The target is a YwqK family antitoxin from a toxin-antitoxin system of Archangiaceae.

Target sequence: MQWCAKPDGKKHGRWVEWHPNGKIKTEGPYVDGKMEGRWVSYFDTGVKQFEGEYRGGLKQGVWTLYYEEGQKNREEVHTAGSQEVKWTAWRSDGKKWAEGTLLAQRAQGPYSEWHPNGVLAAQGNYANGEKAGEWKYWDLDGMASVEAQGDFSRD

Starting minibinder sequence: MEELKMNLDFAEKEDGSRYVVIYVIDDDEEHELEFPISKDDLKEDKIDKAAKEIAKLFMKQMKEEHPEYAENLPNPDSLFEVLRDFLNEVRKSQ

Computed backbone of the complex, before any changes:
């Protein structure tokens, strides 16, 4: 990577933000005034908070959010220039608790959710941020939850 | 306490002199600090010493010229690591 003076006043080089306690909060490169490459943010304890890559100022690839204890909280798959984001979320004990897709920052498409014991809890689809079509729910023992079953089709 | 923001860059002037430039940013204010660095300083076996010296000079200059930031200055070991990694990236790009 070539590092130069700012010929047009745009940011280049490495950006660093510091917590009040003097530890790194956020760091990553700028190219031509835009975030580029790998960026990392930290809790004030020094544990990673989130990280991922930018391309031309837009998120690209896998972005990971962490619990303060260090394990994964959430992963999002970004493609620069696309409004579709596929995501997975975990509880602090490392068990998956949900996954789905965002389109233009709204829930869209298949969604799944699990109980803390790992048993599937809910499954269905979203359309434009709202539940759509058939939704199924299960209790902690994996038995269909009769009172929670629903069809979110129009009317 | 306020968070400090920094932009580290590398500059070569027309006369061939080289600098690590550190912009310290607080809200709408920006302070530019320049630290001379030679070709020898960028050699692989010299980078740790150069990064340590720049970190030392940065802390000294900030305390003297911007005492209002004294309680918010970077941890010196963390600043050294950031500078060392940055200088290695500059070296590899040369």
């Amino acid at each position: 990577m070539q590092w130069c003076a700012k010929p047009d006043g745009k940011k280049h080089g490495r950006w660093v933000e510091w917590h009040p306690n003097g530890k790194i909060k956020t760091e990553g490169p700028y190219v031509d005034g835009k975030m580029e490459g790998r960026w990392v943010s930290y809790f004030d304890t020094g544990v990673k908070q989130f990280e991922g890559e930018y391309r031309g100022g837009l998120k690209q690839g896998v972005w990971t959010l962490y619990y303060e204890e260090g394990q994964k909280n959430r992963e999002e798959v970004h493609t620069a220039g696309s409004q579709e984001v596929k995501w997975t979320a975990w509880r602090s004990d490392g068990k998956k608790w949900a996954e789905g897709t965002l389109l233009a920052q709204r829930a869209q498409g298949p969604y799944s959710e699990w109980h803390p014991n790992g048993v599937l809890a809910a499954q269905g689809n979203y359309a434009n941020g709202e539940k759509a079509g058939e939704w199924k729910y299960w209790d902690l023992d994996g038995m269909a939850s009769v009172e929670a079953q629903g069809d979110f089709s129009r009317d | 306490m306020e968070e400090l923001k920094m932009n580290l860059d590398f500059a070569e002037k027309e006369d061939g002199s080289r600098y690590v430039v550190i912009y310290v940013i607080d809200d709408d204010e920006e302070h530019e600090l320049e630290f001379p660095i030679s070709k020898d300083d960028l050699k692989e076996d010299k980078i740790d010493k150069a990064a340590k010296e720049i970190a030392k000079l940065f802390m000294k200059q900030m305390k003297e010229e911007h005492p209002e930031y004294a309680e918010n200055l970077p941890n010196p070991d963390s600043l050294f690591e950031v500078l060392r990694d940055f200088l290695n990236e500059v070296r590899k790009s040369q």

All structures and binding effects are computed rather than measured, and may be mistaken.

## Mutant 1: N7F

N7, in the binder's first strand, hydrogen-bonds to the backbone of target H12 and R14 and rests against target W15. N7F has no predicted effect on binding.

The phenylalanine lies across target H12, G13, R14, W15 and Y30, but the hydrogen bonds are gone. Binder D9 also leaves target H12, and binder Y23 and E30 lose their contacts with target K6. The added packing probably just offsets these losses, and the starting sequence remains the working design.

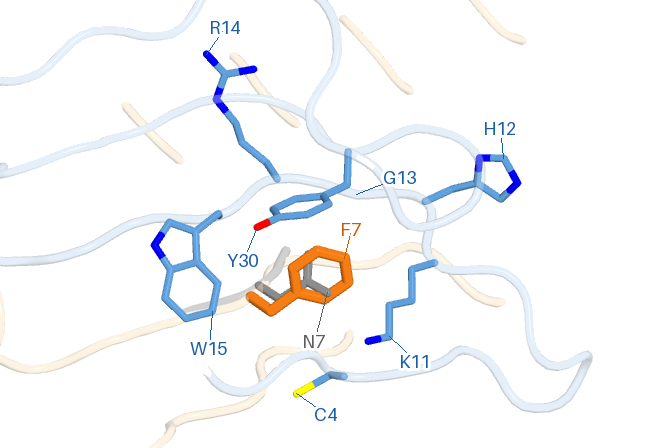
N7F, with the old side chain in gray, the new one in orange and target residues including H12, R14, W15 and Y30 in blue. Here and below, any dashes link polar atoms that lie close in one sampled model; the text follows the consensus of the predictions, so the two can differ.

## Mutant 2: D9W and S78L

Binder D9, in the first strand, touches target H12, while S78, in the second helix, touches target W18. The predicted binding call for D9W with S78L is a loss.

W9 hydrogen-bonds to the backbone of target H12, and L78 contacts target W18, K23 and I24, but binder N75 no longer packs against target G22. Extra bulk may fit poorly at either site, although the two effects cannot be separated. Neither substitution is kept.

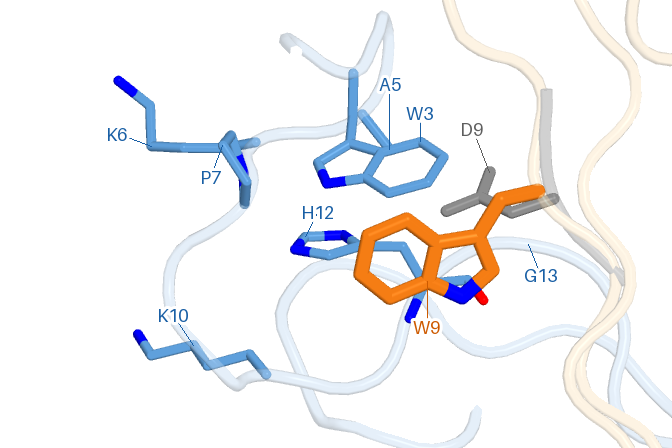
D9W near target W3, A5, K6 and H12.

## Mutant 3: E3R and F86Y

E3, in the binder's N-terminal loop, touches target P20 and forms a salt bridge with target K25, but sits near the like-charged target E17. Binder F86, in the second helix, only grazes target R14. E3R and F86Y are evaluated together, and the predicted effect on binding is neutral.

R3 contacts target W18, P20 and G22, hydrogen-bonding to the P20 backbone, and Y86 settles against target R14. Binder L4 and N75 lose their backbone hydrogen bonds to the target, which may cancel the gains.

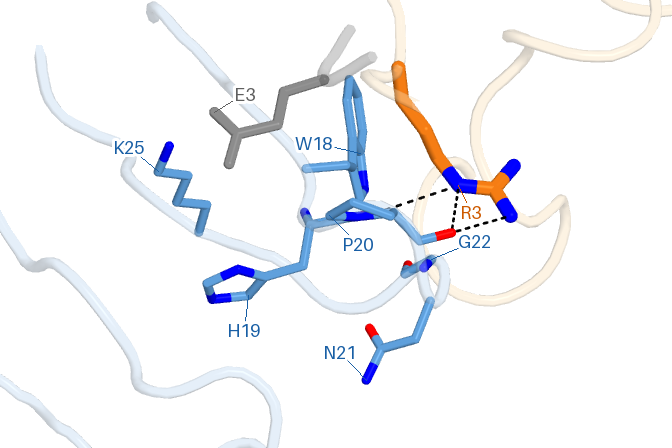
E3R beside target W18, P20, G22 and K25.

## Mutant 4: L79F and F86M

In the binder's second helix, L79 lies against target W18 and F86 skims target R14. The sequence containing L79F and F86M is predicted to bind with unchanged tightness.

Both new side chains keep those relationships, while binder V82 shifts from target W18 to V16. These hydrophobic exchanges seem to preserve the fit without improving it.

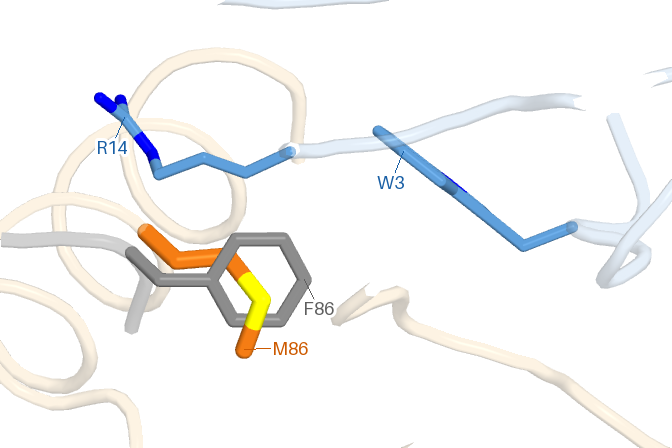
F86M with target W3 and R14.

## Mutant 5: L8F and F10V

In the first strand, binder L8 pairs with the backbone of target R14, and F10 pairs with that of target C4 while leaning on target W3. L8F with F10V is predicted to be unfavorable for binding.

F8 keeps its backbone bond and reaches target V16, but V10 loses the C4 bond and makes only slight contact with target W3 and A5. Removal of the aromatic ring beside W3 is a plausible cause, though this pair does not isolate it. Both substitutions are dropped.

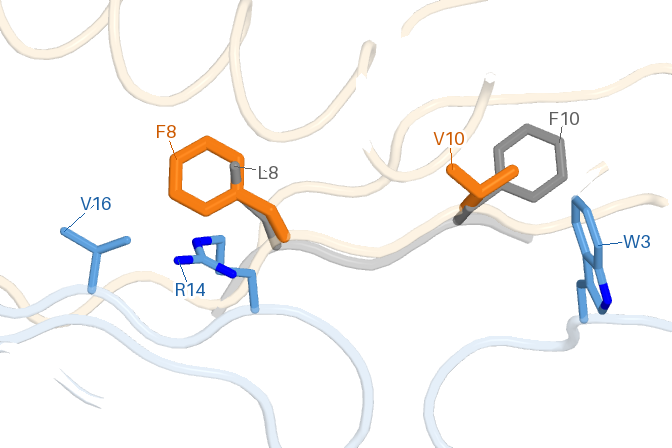
L8F and F10V with target W3, R14 and V16.

## Mutant 6: L73H

L73 lies in a binder loop, in marginal contact with target G22. The computed binding call for L73H is no change.

The histidine meets target W18 and P20. Binder S78 now hydrogen-bonds to W18, but both it and V82 stop packing against that ring. Contacts around the tryptophan appear to be redistributed with little net benefit.

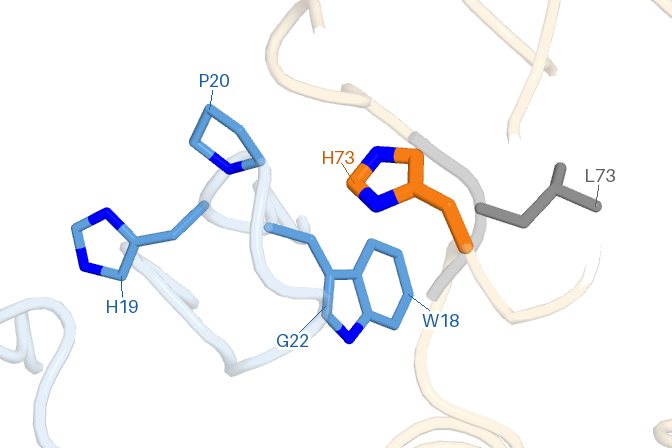
L73H near target W18, H19, P20 and G22.

## Mutant 7: V82I and F86N

Binder V82, in the second helix, sits against target W18 and I24, and F86 lightly brushes target R14. V82I and F86N are evaluated for their effect on binding, and the prediction is unfavorable.

I82 contacts target V16 and I24 but not W18, and N86 remains at the fringe of R14. A similar shift at position 82 is tolerated in mutant 4, so the contacts do not clearly explain the loss. A small polar residue at 86 or extra bulk at 82 may disturb the binder's own packing. The pair is discarded.

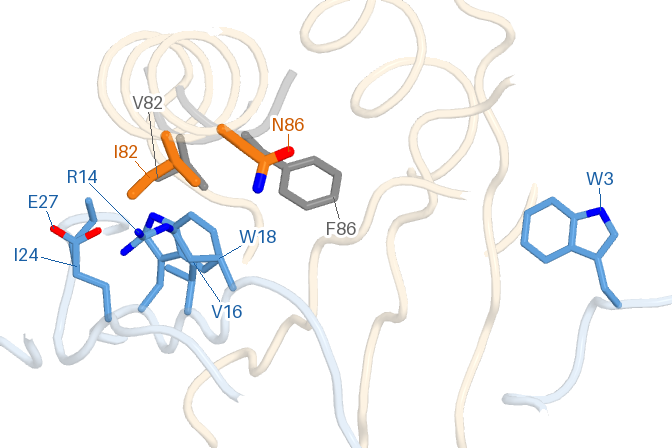
V82I and F86N with target R14, V16, W18 and I24.

## Mutant 8: E2K and E3S

At the binder's N terminus, E2 scarcely reaches target P20, while E3 touches P20 and lies near both target K25 and E17. The sequence containing E2K and E3S is expected to bind about as tightly as the working design.

Neither new residue makes substantial contact, although binder D9 gains hydrogen bonds to target K6 and H12. Removing E3 eliminates both attraction to K25 and repulsion from E17, which may roughly balance.

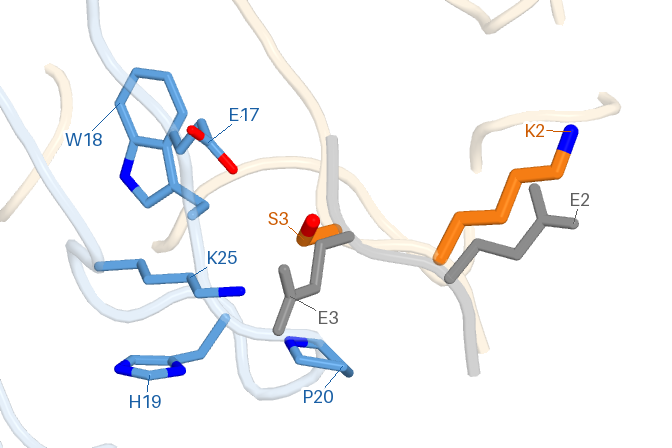
E2K and E3S near target E17, W18, P20 and K25.

## Mutant 9: E3K and N72D

Binder E3 forms the salt bridge with target K25, and binder loop residue N72 just reaches target P20. E3K with N72D has no computed effect on binding.

K3 rests on target W18 and P20, while D72 makes no lasting contact. As in the mutant with R3, binder L4 loses its backbone bond to W18, so a long basic residue here seems to trade one interaction for another.

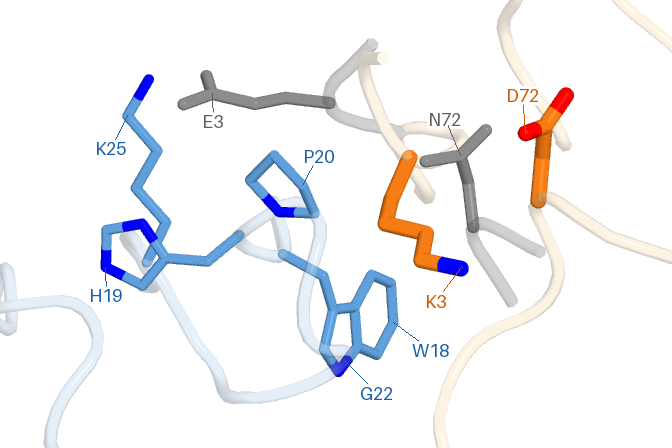
E3K and N72D with target W18, P20 and K25.

## Mutant 10: D9E

Binder D9 lies against target H12. The predicted binding call for D9E is no change.

The longer side chain keeps that contact and adds packing with target A5 and a hydrogen bond to the H12 backbone. These additions may be worth little because a carboxylate already interacts well with water.

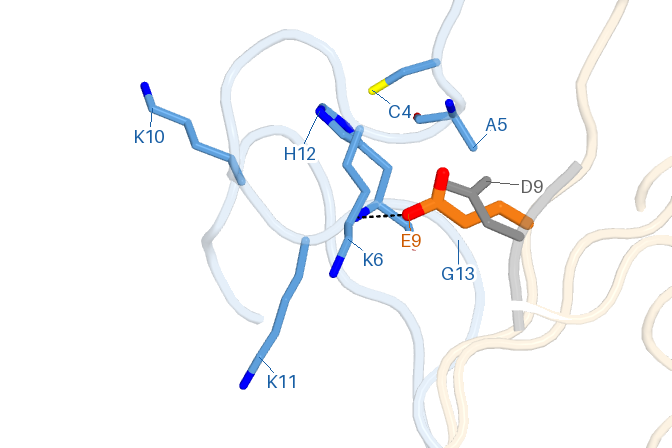
D9E beside target A5, K6 and H12.

## Mutant 11: I25V and S93R

I25, in the binder's second strand, contacts target W15, and S93, at the end of the second helix, grazes target M1 and W3. I25V and S93R are evaluated together, and the modelled effect on binding is neutral.

V25 still reaches W15, and R93 finds no stable partner on the target. The smaller branched side chain is apparently sufficient at position 25.

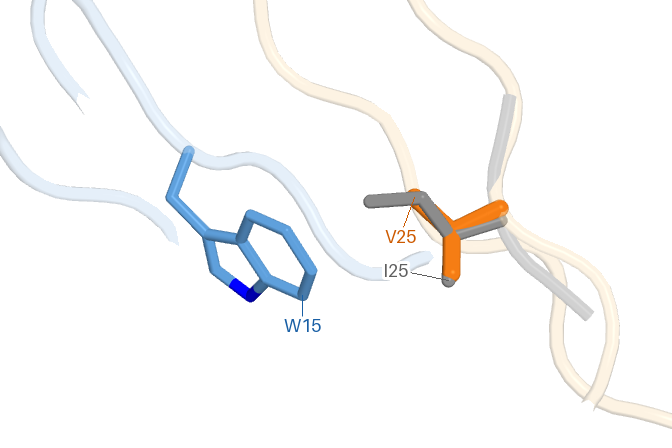
I25V with target W15.

## Mutant 12: M6R and E30K

Binder M6, in the first strand, pairs with the backbone of target V16 and touches target W18. Binder E30, in the third strand, forms a salt bridge with target K6. The sequence containing M6R and E30K is predicted to bind far more loosely and is not kept.

The complex can no longer be modelled reliably, so the new contacts are unknown. Arginine may force a bulky charge into the strand pairing, and K30 may repel K6. Mutant 1 loses the same salt bridge without a net penalty, so its absence alone is an unlikely explanation.

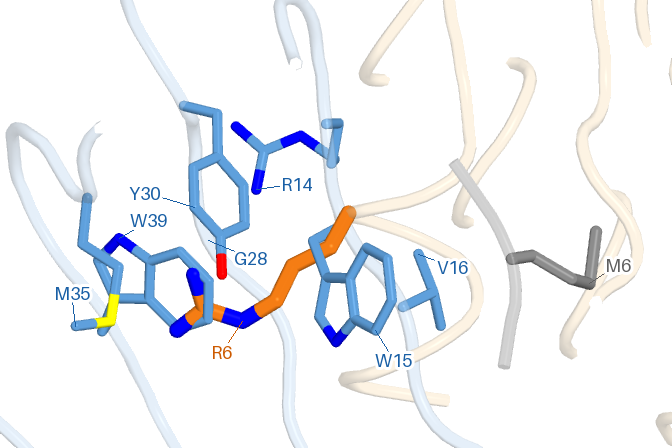
M6R laid onto the working design's pose, near target R14, W15, V16 and Y30.

## Mutant 13: E3G and S78D

Binder E3 touches target P20 and K25, close to the negative charge of target E17, and binder S78 rests on target W18. E3G with S78D is predicted to be favorable for binding, and this mutant becomes the working design.

G3 only skims target W18, H19 and P20, while D78 stays against W18. Glycine may relax the loop, and aspartate may suit the early part of the helix. The contacts offer no clear explanation, and neither substitution can be credited alone.

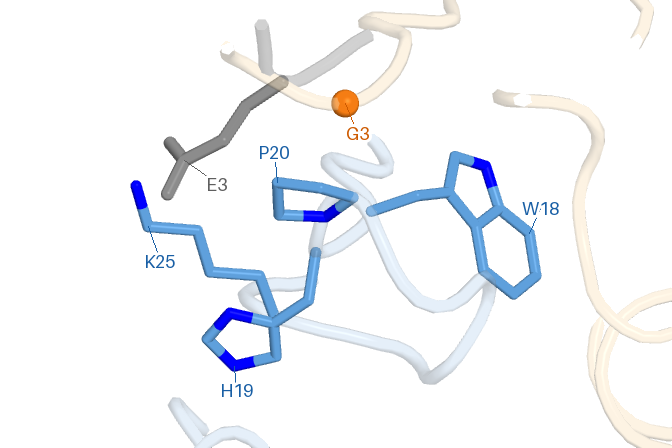
E3G near target W18, H19, P20 and K25.

## Mutant 14: L8I

Binder L8 hydrogen-bonds to target R14, backbone to backbone. Against the new working design, the computed binding call for L8I is no change.

I8 retains the bond. Binder D78 gains contact with target I24, while binder V82 and F86 lose their packing against target W18 and R14, respectively. Position 8 probably contributes mainly through its backbone.

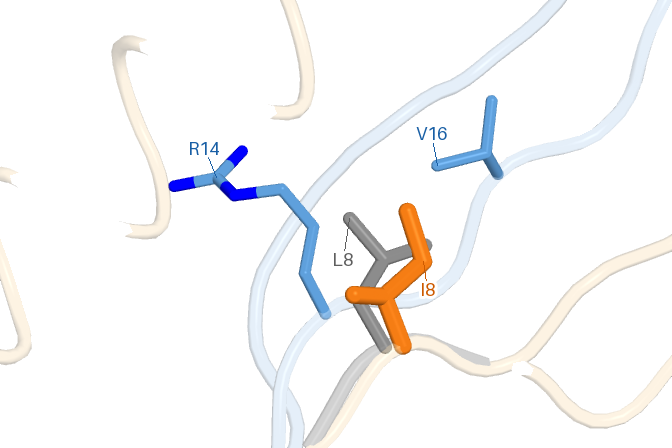
L8I with target R14 and V16.

## Mutant 15: D9T and V21M

In the working design, binder D9 touches and hydrogen-bonds to target H12, whereas V21, in the second strand, has no consistent target contact. D9T and V21M are evaluated for binding, and the prediction is neutral.

T9 largely withdraws from H12, and M21 remains off the interface. The D9 contacts may be dispensable, or a new hydrogen bond from binder D78 to the backbone of target I24 may compensate.

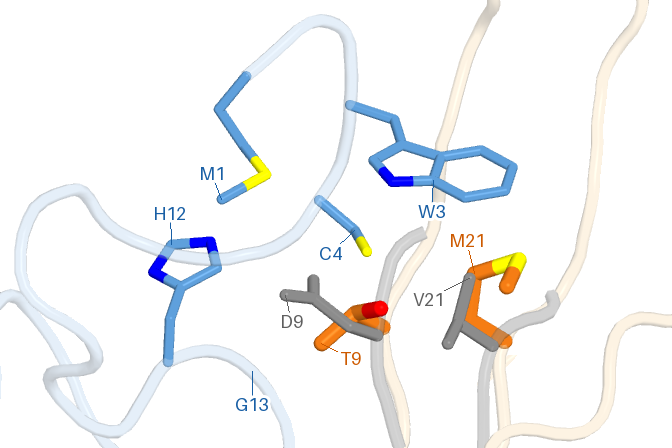
D9T and V21M with target W3, C4 and H12.

## Mutant 16: M6T

Binder M6 pairs with target V16 through its backbone and lays its side chain against target W18. The sequence containing M6T is predicted to bind more tightly and becomes the working design.

T6 keeps the pairing and adds hydrogen bonds to the V16 backbone and to W18. Binder E12 gains a backbone bond with target W3, and D78 packs against and hydrogen-bonds to target I24, although V82 leaves W18. Threonine probably helps because its branched shape favors a strand and its hydroxyl finds partners close by.

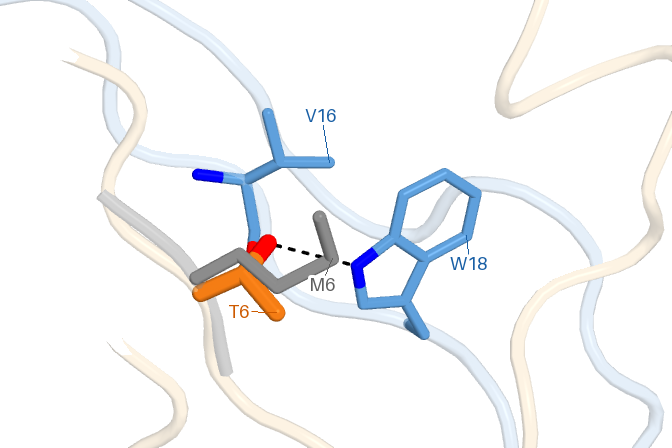
M6T beside target V16 and W18.

## Mutant 17: N7F and L8F

Binder N7 hydrogen-bonds to the backbone of target H12 and R14 and touches target W15, while L8 pairs with R14. N7F with L8F has no predicted effect on binding.

F7 spreads over target K11 through W15 and Y30, and F8 reaches target V16. The N7 hydrogen bonds disappear, as do those from binder D9 to target K6 and H12, again suggesting an even exchange of polar contacts for packing. Tolerance of L8F here points to F10V as the likelier cause of the loss in mutant 5.

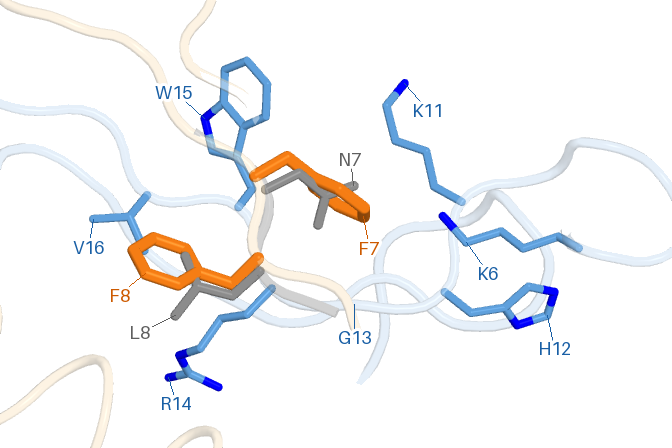
N7F and L8F with target H12, R14, W15 and V16.

## Mutant 18: D85A

D85, in the binder's second helix, makes no persistent contact with the target. The modelled binding call for D85A is no change.

Alanine makes none either, and the only new contact is between binder Y23 and target A5. Position 85 appears to lie outside the interface.

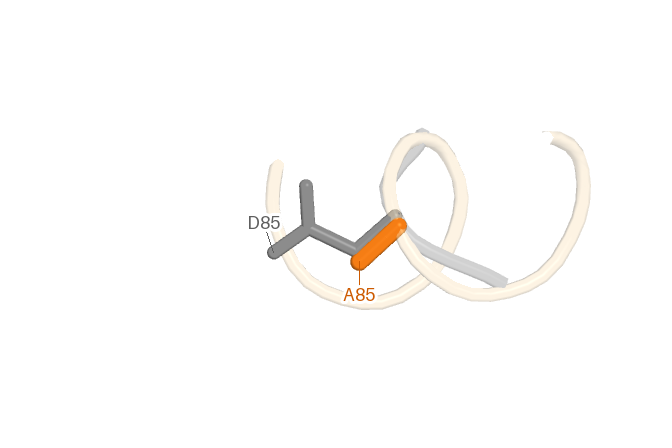
D85A, with no target residue close enough to be drawn.

## Final design and target preferences

The best design overall is mutant 16, which carries E3G, M6T and S78D. It is predicted to bind better than the starting sequence, and its interface is modelled with confidence.

Final sequence: MEGLKTNLDFAEKEDGSRYVVIYVIDDDEEHELEFPISKDDLKEDKIDKAAKEIAKLFMKQMKEEHPEYAENLPNPDDLFEVLRDFLNEVRKSQ

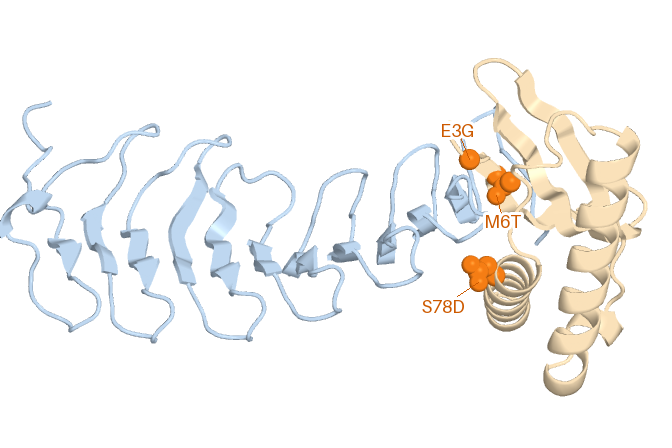
The final complex, with the target in pale blue, the binder in pale orange and the side chains that differ from the start as orange spheres.

The predictions favor a binder that pairs its backbone with the target's, here through binder L4, T6, L8 and E12 opposite target W18, V16, R14 and W3. The clearest side-chain preference is at position 6, where a small, hydrogen-bonding threonine gives the only gain traced to a single substitution. Position 7 accepts asparagine or phenylalanine, position 8 accepts several hydrophobic residues, and position 10 probably needs a large side chain such as phenylalanine against target W3.

Around this strand, the favored design keeps nonpolar binder residues on the target's hydrophobic surface: I25 on W15, P74 and L79 on W18, and V82 on V16 and I24. Binder E30 and E89 supply negative charges for target K6 and R14. Glycine at binder position 3 and aspartate at 78 are favored as a pair.

The predictions argue most strongly against M6R with E30K, and also against D9W with S78L, L8F with F10V, and V82I with F86N. Enlarging side chains to cover more of the target brings no predicted gain in these mutants. What the predictions favor is intact strand pairing, supported by compact polar side chains and nonpolar packing around the target's tryptophans.